Student: A cysteine sits among leucines and isoleucines on a helix of our target, a winged helix DNA-binding domain-containing protein from Prochlorococcus.

The target is: MLLIDQKIFRRAKKGIRNCPFNLLLFQSLQKESLSAQDVFENKSKYLRQEFMFINSSLFIENEFLKLIKIGVLRREVDGQGLTSKVRITPTGRKVLESHADLFTKRLSLIKKLIKCLKYQLSPR

The starting minibinder is: SPTAKEVKEYLASSKNYFSFQDNIKKFVQNGGRDKGREFLAAKEAGMSDDEGLVRLFTMVMEAAAQ

This is the structural model for those sequences.
């Protein structure tokens, strides 16, 4: 495995570990596509408990964009082009398969609180 | 002024943690937006996690005590 591939996997691992989504979201994305609105309407199912304070799908969309940027997620494509839905990528799938401890290590306290502050500061 | 350890111990309780999240919301709604943005900029500029935790806690809890 090339050093570049190892860096890509380390970045993807860190991104999944630090995101507000639980394992069930990523398991669902292996079988189907979901939009930020779909996840928001089921936030008790897909978000870690510490992030139940959100009241809009914009939080989820922004977190999706972070995971897309690092190659864990991508937009679903249909006959009309890109949709609002996301799917897990081959990179994201491989990281989930090889790192069983991703969801047992908790996000650090300061990082959780900064996500809360950033959300509250977001434009409406 | 509390230490980082004291803040971590206080926020280890789920009740205190979720109450503090509510206080962050109130802090921002009650005129704290500029101070909040200044905090985030300082944190991105290299403020340590422990210093950041103490400053955020103090800033928010002082606003809540008004």
């Amino acid at each position: 495995m090339l050093l570049i591939d190892q860096k890509i996997f380390r970045r993807a691992k860190k991104g999944i570990r630090n995101c507000p989504f639980n394992l069930l979201l990523f398991q669902s994305l292996q079988k189907e596509s979901l939009s930020a609105q779909d996840v928001f309407e089921n936030k008790s199912k897909y978000l870690r408990q510490e992030f139940m304070f959100i009241n809009s799908s914009l939080f989820i969309e922004n977190e999706f964009l972070k995971l897309i940027k690092i190659g864990v997620l991508r937009r679903e494509v249909d006959g009309q082009g890109l949709t609002s839905k996301v799917r897990i990528t081959p990179t994201g799938r491989k990281v989930l398969e090889s790192h069983a401890d991703l969801f047992t290590k908790r996000l650090s306290l300061i990082k959780k609180l900064i996500k809360c502050l950033k959300y509250q500061l977001s434009p409406r | 002024s509390p230490t980082a350890k004291e803040v971590k111990e206080y926020l280890a309780s789920s009740k205190n943690y979720f109450s503090f999240q509510d206080n962050i919301k109130k802090f921002v709604q009650n005129g704290g937006r500029d101070k909040g943005r200044e905090f985030l900029a300082a944190k991105e500029a290299g403020m340590s996690d422990d210093e950041g935790l103490v400053r955020l806690f103090t800033m928010v809890m002082e606003a809540a005590a008004q």

Tutor: The binder has 66 residues, so higher numbers always belong to the target. All structures and binding effects here are computed and would need experimental confirmation.

Student: Binder Tyr17, on helix 2, touches target Glu50, Leu109 and Leu113. Is Y17H likely to hurt?

Tutor: Yes, it likely does. Histidine only grazes those residues, so its smaller, more polar ring probably covers the leucines poorly.

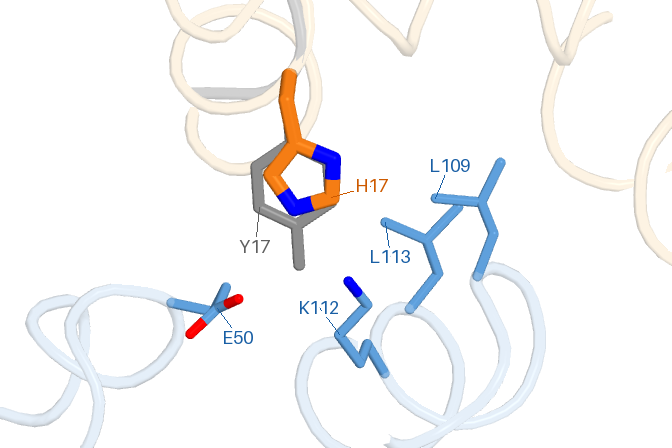
Y17H, with the old side chain gray, the new one orange, and target Glu50, Leu109, Lys112 and Leu113 blue. The close-ups each come from a single predicted structure, whose polar contacts are dashed; some don't hold up in repeat predictions, and the text doesn't count them.

Student: Binder Phe18 brushes target loop residues Gln49 and Glu50. Would F18I improve on the incumbent, our best design so far?

Tutor: No, a setback is predicted. Isoleucine makes no lasting contact, perhaps because it lacks the ring's reach.

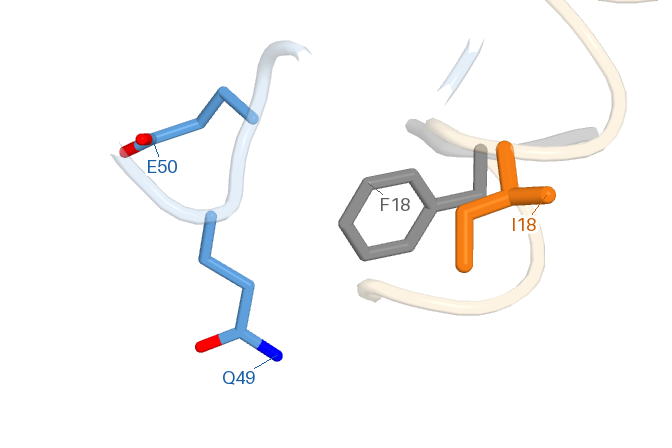
F18I beside target Gln49 and Glu50.

Student: Binder Glu44, on helix 3, grazes Lys118. Will E44D bind worse?

Tutor: No, about equally in the model, so Glu44 stays. The shorter aspartate loses a contact that apparently matters little.

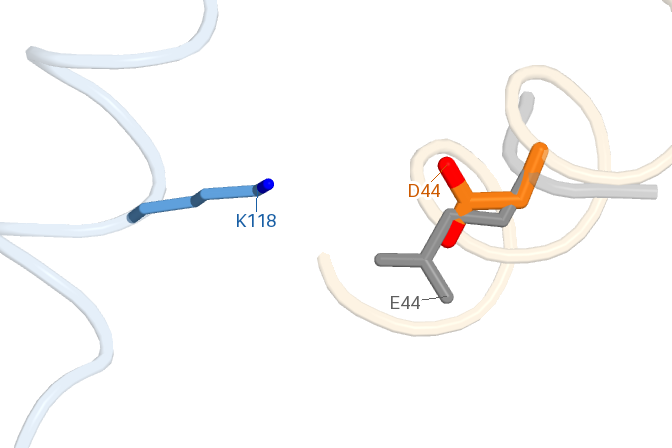
E44D beside target Lys118.

Student: Binder Lys43 rests against Ile114. Is K43W likely to hurt?

Tutor: No, binding is predicted to stay about the same. Tryptophan touches Ile110 and Ile114, and binder Ile24, Phe39 and Leu40 gain contacts. Why that brings no benefit is unclear, and the change is dropped.

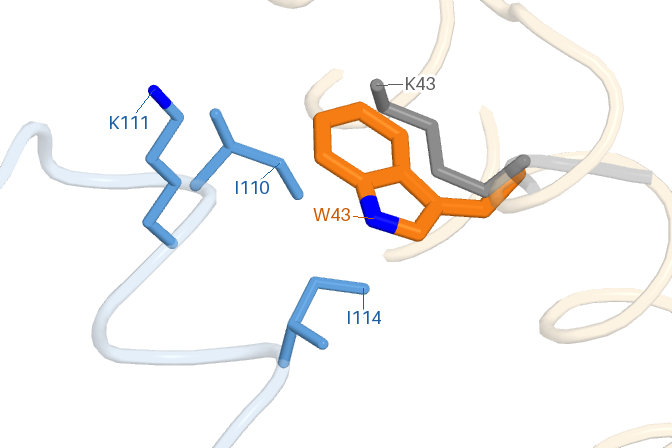
K43W beside target Ile110, Lys111 and Ile114.

Student: Binder Phe20 and Leu56 both meet Leu113. Would F20N/L56A be an improvement?

Tutor: No, a large predicted setback. The binder can no longer be placed reliably. Stripping hydrophobic cover from Leu113 is a plausible cause, though this variant cannot separate the changes.

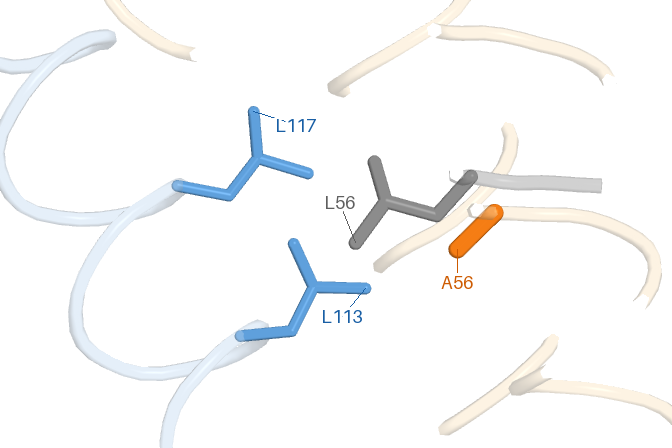
L56A beside target Leu113 and Leu117.

Student: Binder Tyr17 touches target Glu50, Leu109 and Leu113, while binder Val28 touches Gln120 and Leu121. Will Y17Q/V28W bind worse?

Tutor: Yes, far worse by prediction, with no dependable binding arrangement. Losing one ring, crowding in another, or both could be responsible.

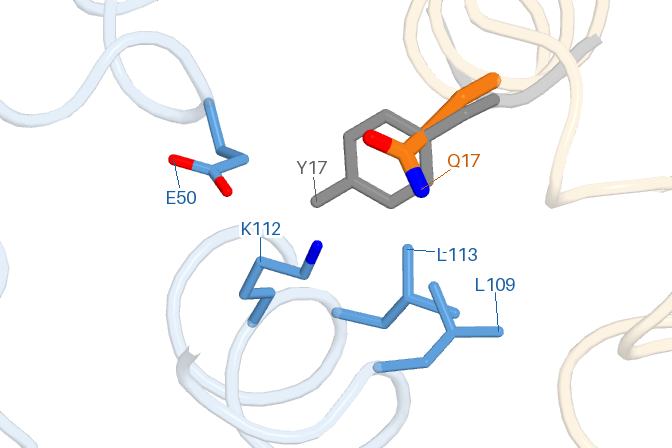
Y17Q beside target Glu50, Leu109, Lys112 and Leu113.

Student: Binder Arg37 meets Leu121, and binder Leu40 lies against Ile114, Leu117 and Lys118. Is R37M/L40M likely to hurt?

Tutor: No, little difference is expected, and the incumbent stays. The methionines keep those contacts, probably supplying similar nonpolar surface.

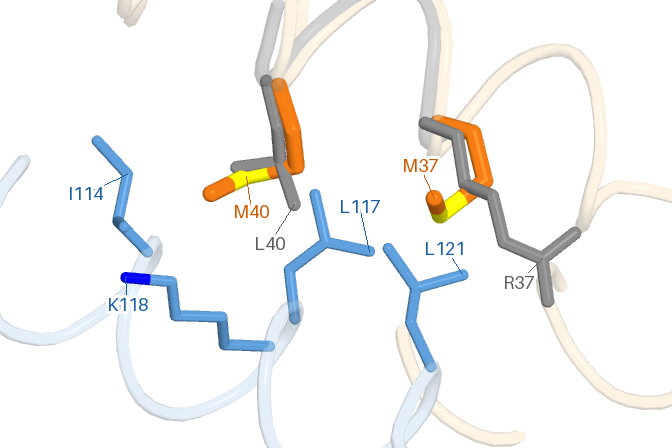
R37M/L40M beside target Ile114, Leu117, Lys118 and Leu121.

Student: Binder Leu11, on helix 1, touches Leu109. Would L11M beat the incumbent?

Tutor: No, it is modelled as a lateral change. Methionine still reaches Leu109, apparently doing the same hydrophobic job.

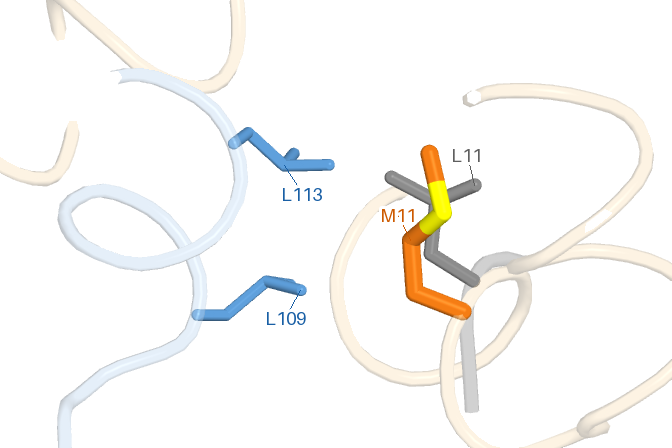
L11M beside target Leu109 and Leu113.

Student: Binder Arg33 leans on Leu121 and hydrogen-bonds to its backbone. Will R33T bind worse?

Tutor: No, about equally by prediction, so Arg33 remains. Threonine keeps the packing without the bond, suggesting that the bond adds little.

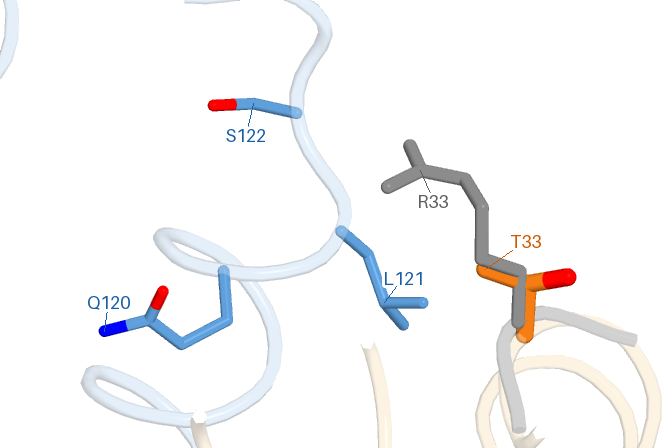
R33T beside target Gln120, Leu121 and Ser122.

Student: Binder Ile24 sits against the cysteine, Cys116, and Leu117. Is I24W likely to hurt?

Tutor: Yes, the predicted damage is severe. No trustworthy placement emerges, possibly because the bulky indole cannot fit between the helices.

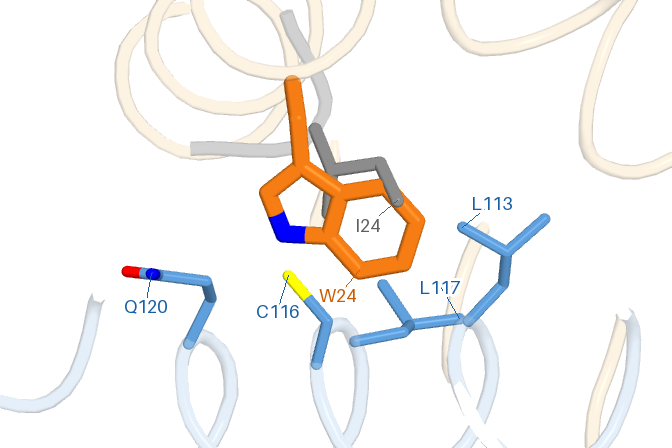
I24W laid onto the earlier design's pose, with target Leu113, Cys116, Leu117 and Gln120.

Student: Back to binder Tyr17, against target Glu50, Leu109 and Leu113. Would Y17W improve on the incumbent?

Tutor: Yes, a predicted improvement, and it becomes the incumbent. Tryptophan keeps those partners, adds Lys112 and Cys116, and hydrogen-bonds to target Glu50's backbone. Binder Lys8 gains Leu109, and binder Phe18 settles against target Glu50 and Phe53. Meanwhile, binder Gln21 loses its own bond to that backbone, and binder Ile24 leaves Cys116. A broad ring with an NH donor probably suits this junction of helix and loop.

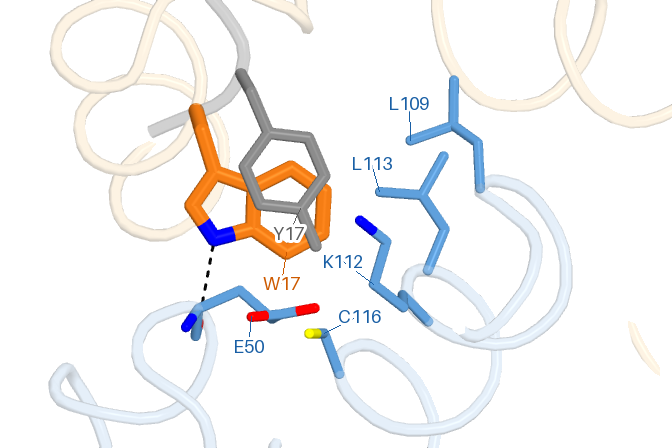
Y17W beside target Glu50, Leu109, Lys112, Leu113 and Cys116.

Student: Binder Trp17 now spans that junction, and binder Gly52, on helix 4, skims Ile110. Will W17Y/G52A bind worse?

Tutor: Yes, worse in the model. Alanine presses against Ile110, but tyrosine gives up Lys112 and Cys116, and the backbone bond returns to binder Gln21. Given the previous variant, losing tryptophan is the likely cause.

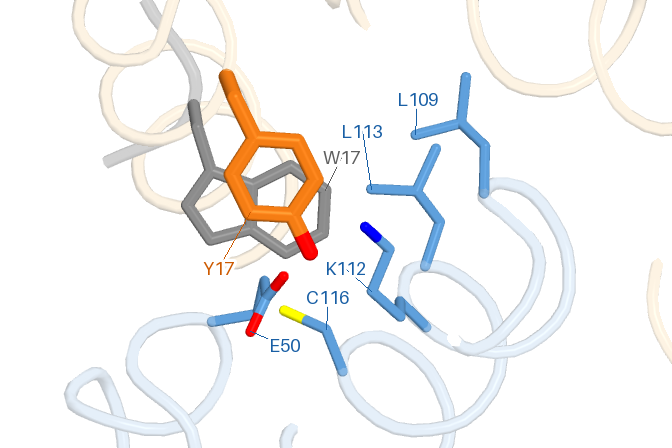
W17Y beside target Glu50, Leu109, Lys112, Leu113 and Cys116.

Student: Binder Asp49 touches Ile110. Is D49E likely to hurt?

Tutor: No, computed binding holds steady, and the incumbent stays. Glutamate keeps the charge and the contact, so its extra length seems unimportant.

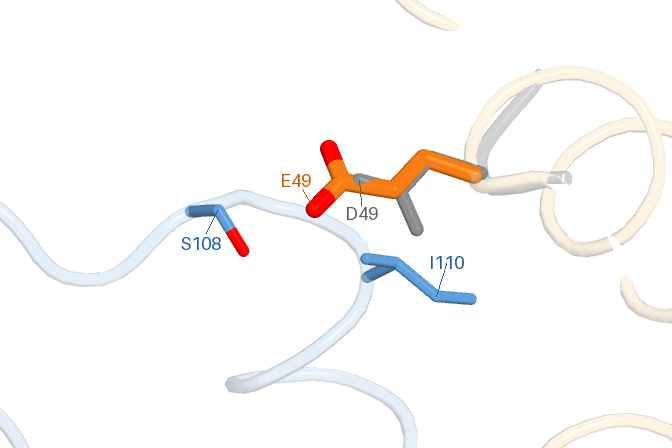
D49E beside target Ser108 and Ile110.

Student: Binder Phe18 meets target Glu50 and Phe53, and binder Gln21 meets target Phe53 and Cys116. Would F18I/Q21N be an improvement?

Tutor: No, a predicted setback. Asparagine keeps both partners, while isoleucine loses hold of the loop. F18I also fares worse alone, making it the likelier culprit.

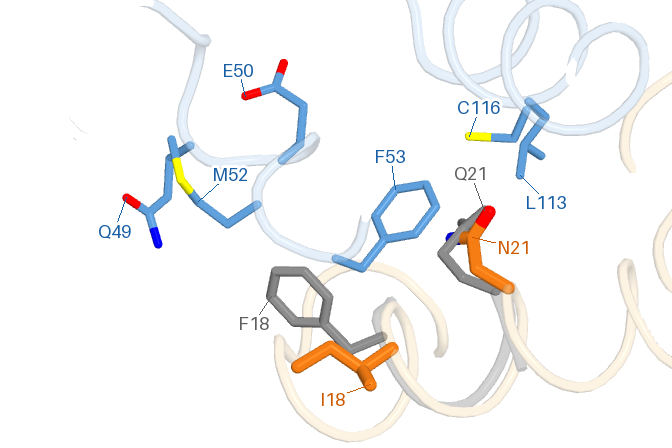
F18I/Q21N beside target Gln49, Glu50, Met52, Phe53, Leu113 and Cys116.

Student: Binder Leu11 still rests on Leu109. Will L11I bind worse?

Tutor: No, about equally by prediction, so leucine stays. Isoleucine keeps the contact, as methionine does, suggesting that exact shape matters little here.

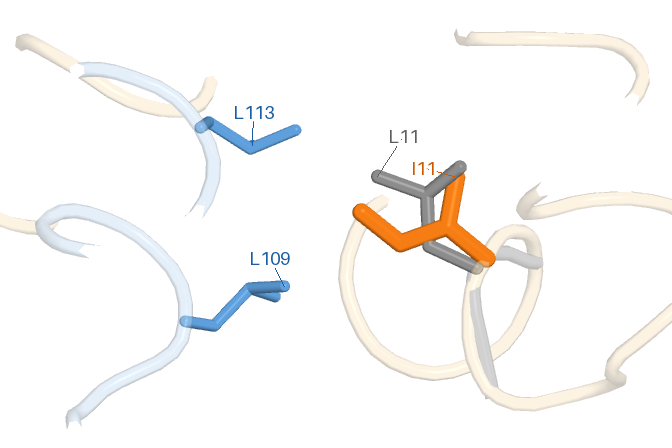
L11I beside target Leu109 and Leu113.

Student: Binder Val28 touches Gln120 and Leu121, and binder Leu53 touches Leu109 and Ile110. Is V28S/L53K likely to hurt?

Tutor: No, it is predicted to help, and this variant becomes the incumbent. Serine leaves Leu121 but stays against Gln120 and hydrogen-bonds to its backbone, as binder Arg33 now does too. Lysine keeps both of leucine's partners, presumably through its hydrocarbon stem, while binder Trp17 loses Leu109. Satisfying exposed backbone at the target helix's end may explain the gain, but neither change is tested alone.

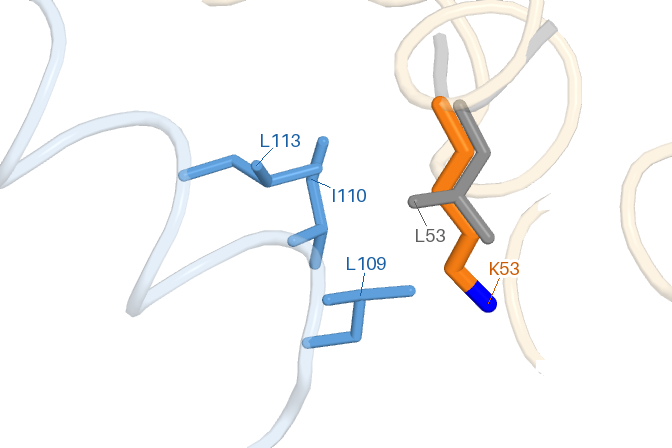
L53K beside target Leu109, Ile110 and Leu113.

Student: Binder Phe20 covers Leu113. Would F20G improve on the incumbent?

Tutor: No, a large setback is predicted. Glycine holds no stable contact, and binder Ser28 loses its hydrogen bond, although binder Phe27 gains Leu117. As with F20N/L56A, removing the ring probably leaves a hydrophobic gap, and glycine may also loosen the helix.

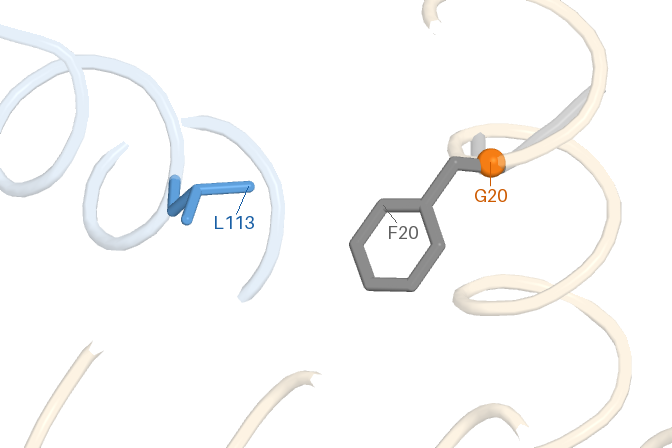
F20G beside target Leu113.

Student: Binder Arg37 now only grazes Leu121, while binder Leu56 meets Leu113 and Leu117. Will R37F/L56M bind worse?

Tutor: Yes, far worse in the model. Phenylalanine finds no lasting partner, while methionine keeps both leucines. The binder shifts, pulling its Phe18 off target Glu50 and Phe53 and its Lys25 off Gln120. That shift may explain the loss, but either change could cause it.

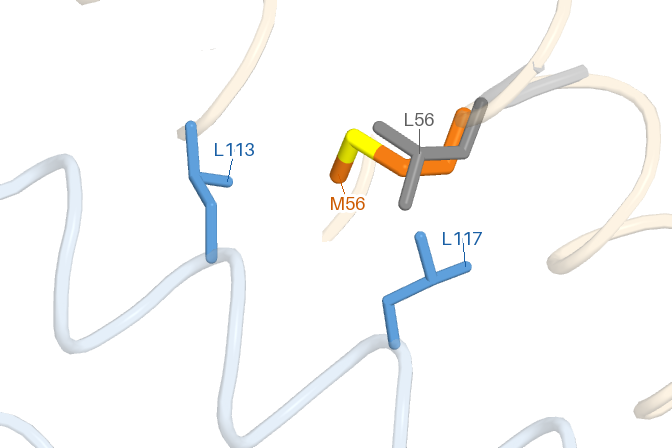
L56M beside target Leu113 and Leu117, with the old binder laid onto the new pose.

Student: Binder Gly36 brushes Leu117 and Leu121. Is G36A likely to hurt?

Tutor: No, binding is expected to stay about the same, so glycine remains. Alanine's methyl meets both leucines, but binder Ser28 loses its hydrogen bond, perhaps cancelling any benefit.

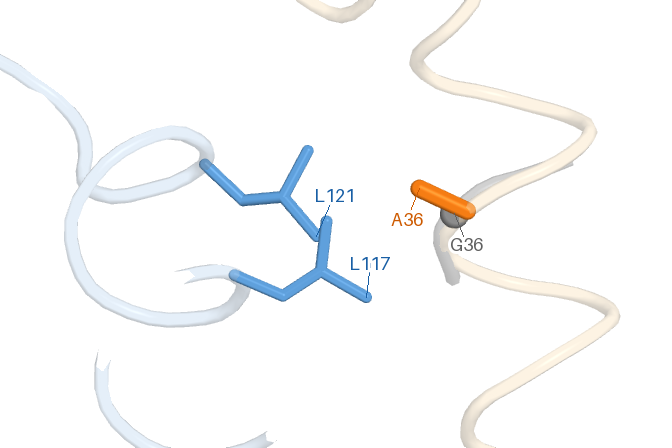
G36A beside target Leu117 and Leu121.

Student: Which design is best overall?

Tutor: The one carrying Y17W/V28S/L53K, which is predicted to be far better than the start and has a confidently modelled interface.

Its sequence is: SPTAKEVKEYLASSKNWFSFQDNIKKFSQNGGRDKGREFLAAKEAGMSDDEGKVRLFTMVMEAAAQ

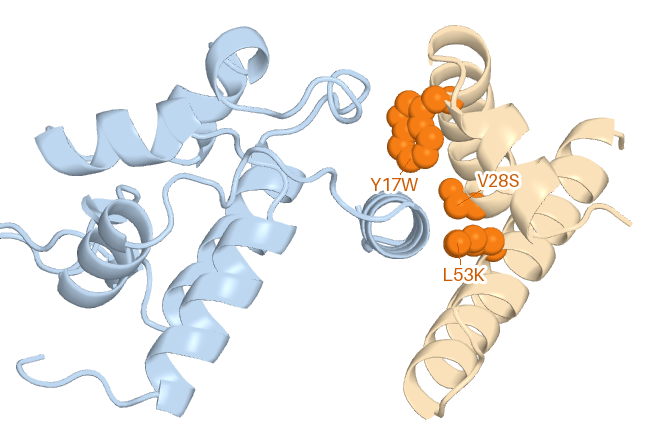
The final complex, with the target pale blue, the binder pale orange and the Y17W/V28S/L53K side chains as orange spheres.

Student: What does this target want from a binder?

Tutor: The predictions favor hydrophobic cover along the target helix, especially binder Phe20 and Leu56 around Leu113, and binder Ile24 against Leu117. Toward the target loop bearing Glu50 and Phe53, they favor aromatic rings: tryptophan at binder position 17, which also bonds to backbone, and phenylalanine at 18. They also favor a small hydrogen-bonding serine at binder position 28 together with lysine at 53, though only the pair has support.

Binder positions 11, 33, 36, 40, 43, 44 and 49 tolerate the replacements tried, so an extra contact is no guarantee of a gain. The predictions argue against shrinking the rings at 17, 18 or 20, putting tryptophan at 24, or combining R37F with L56M.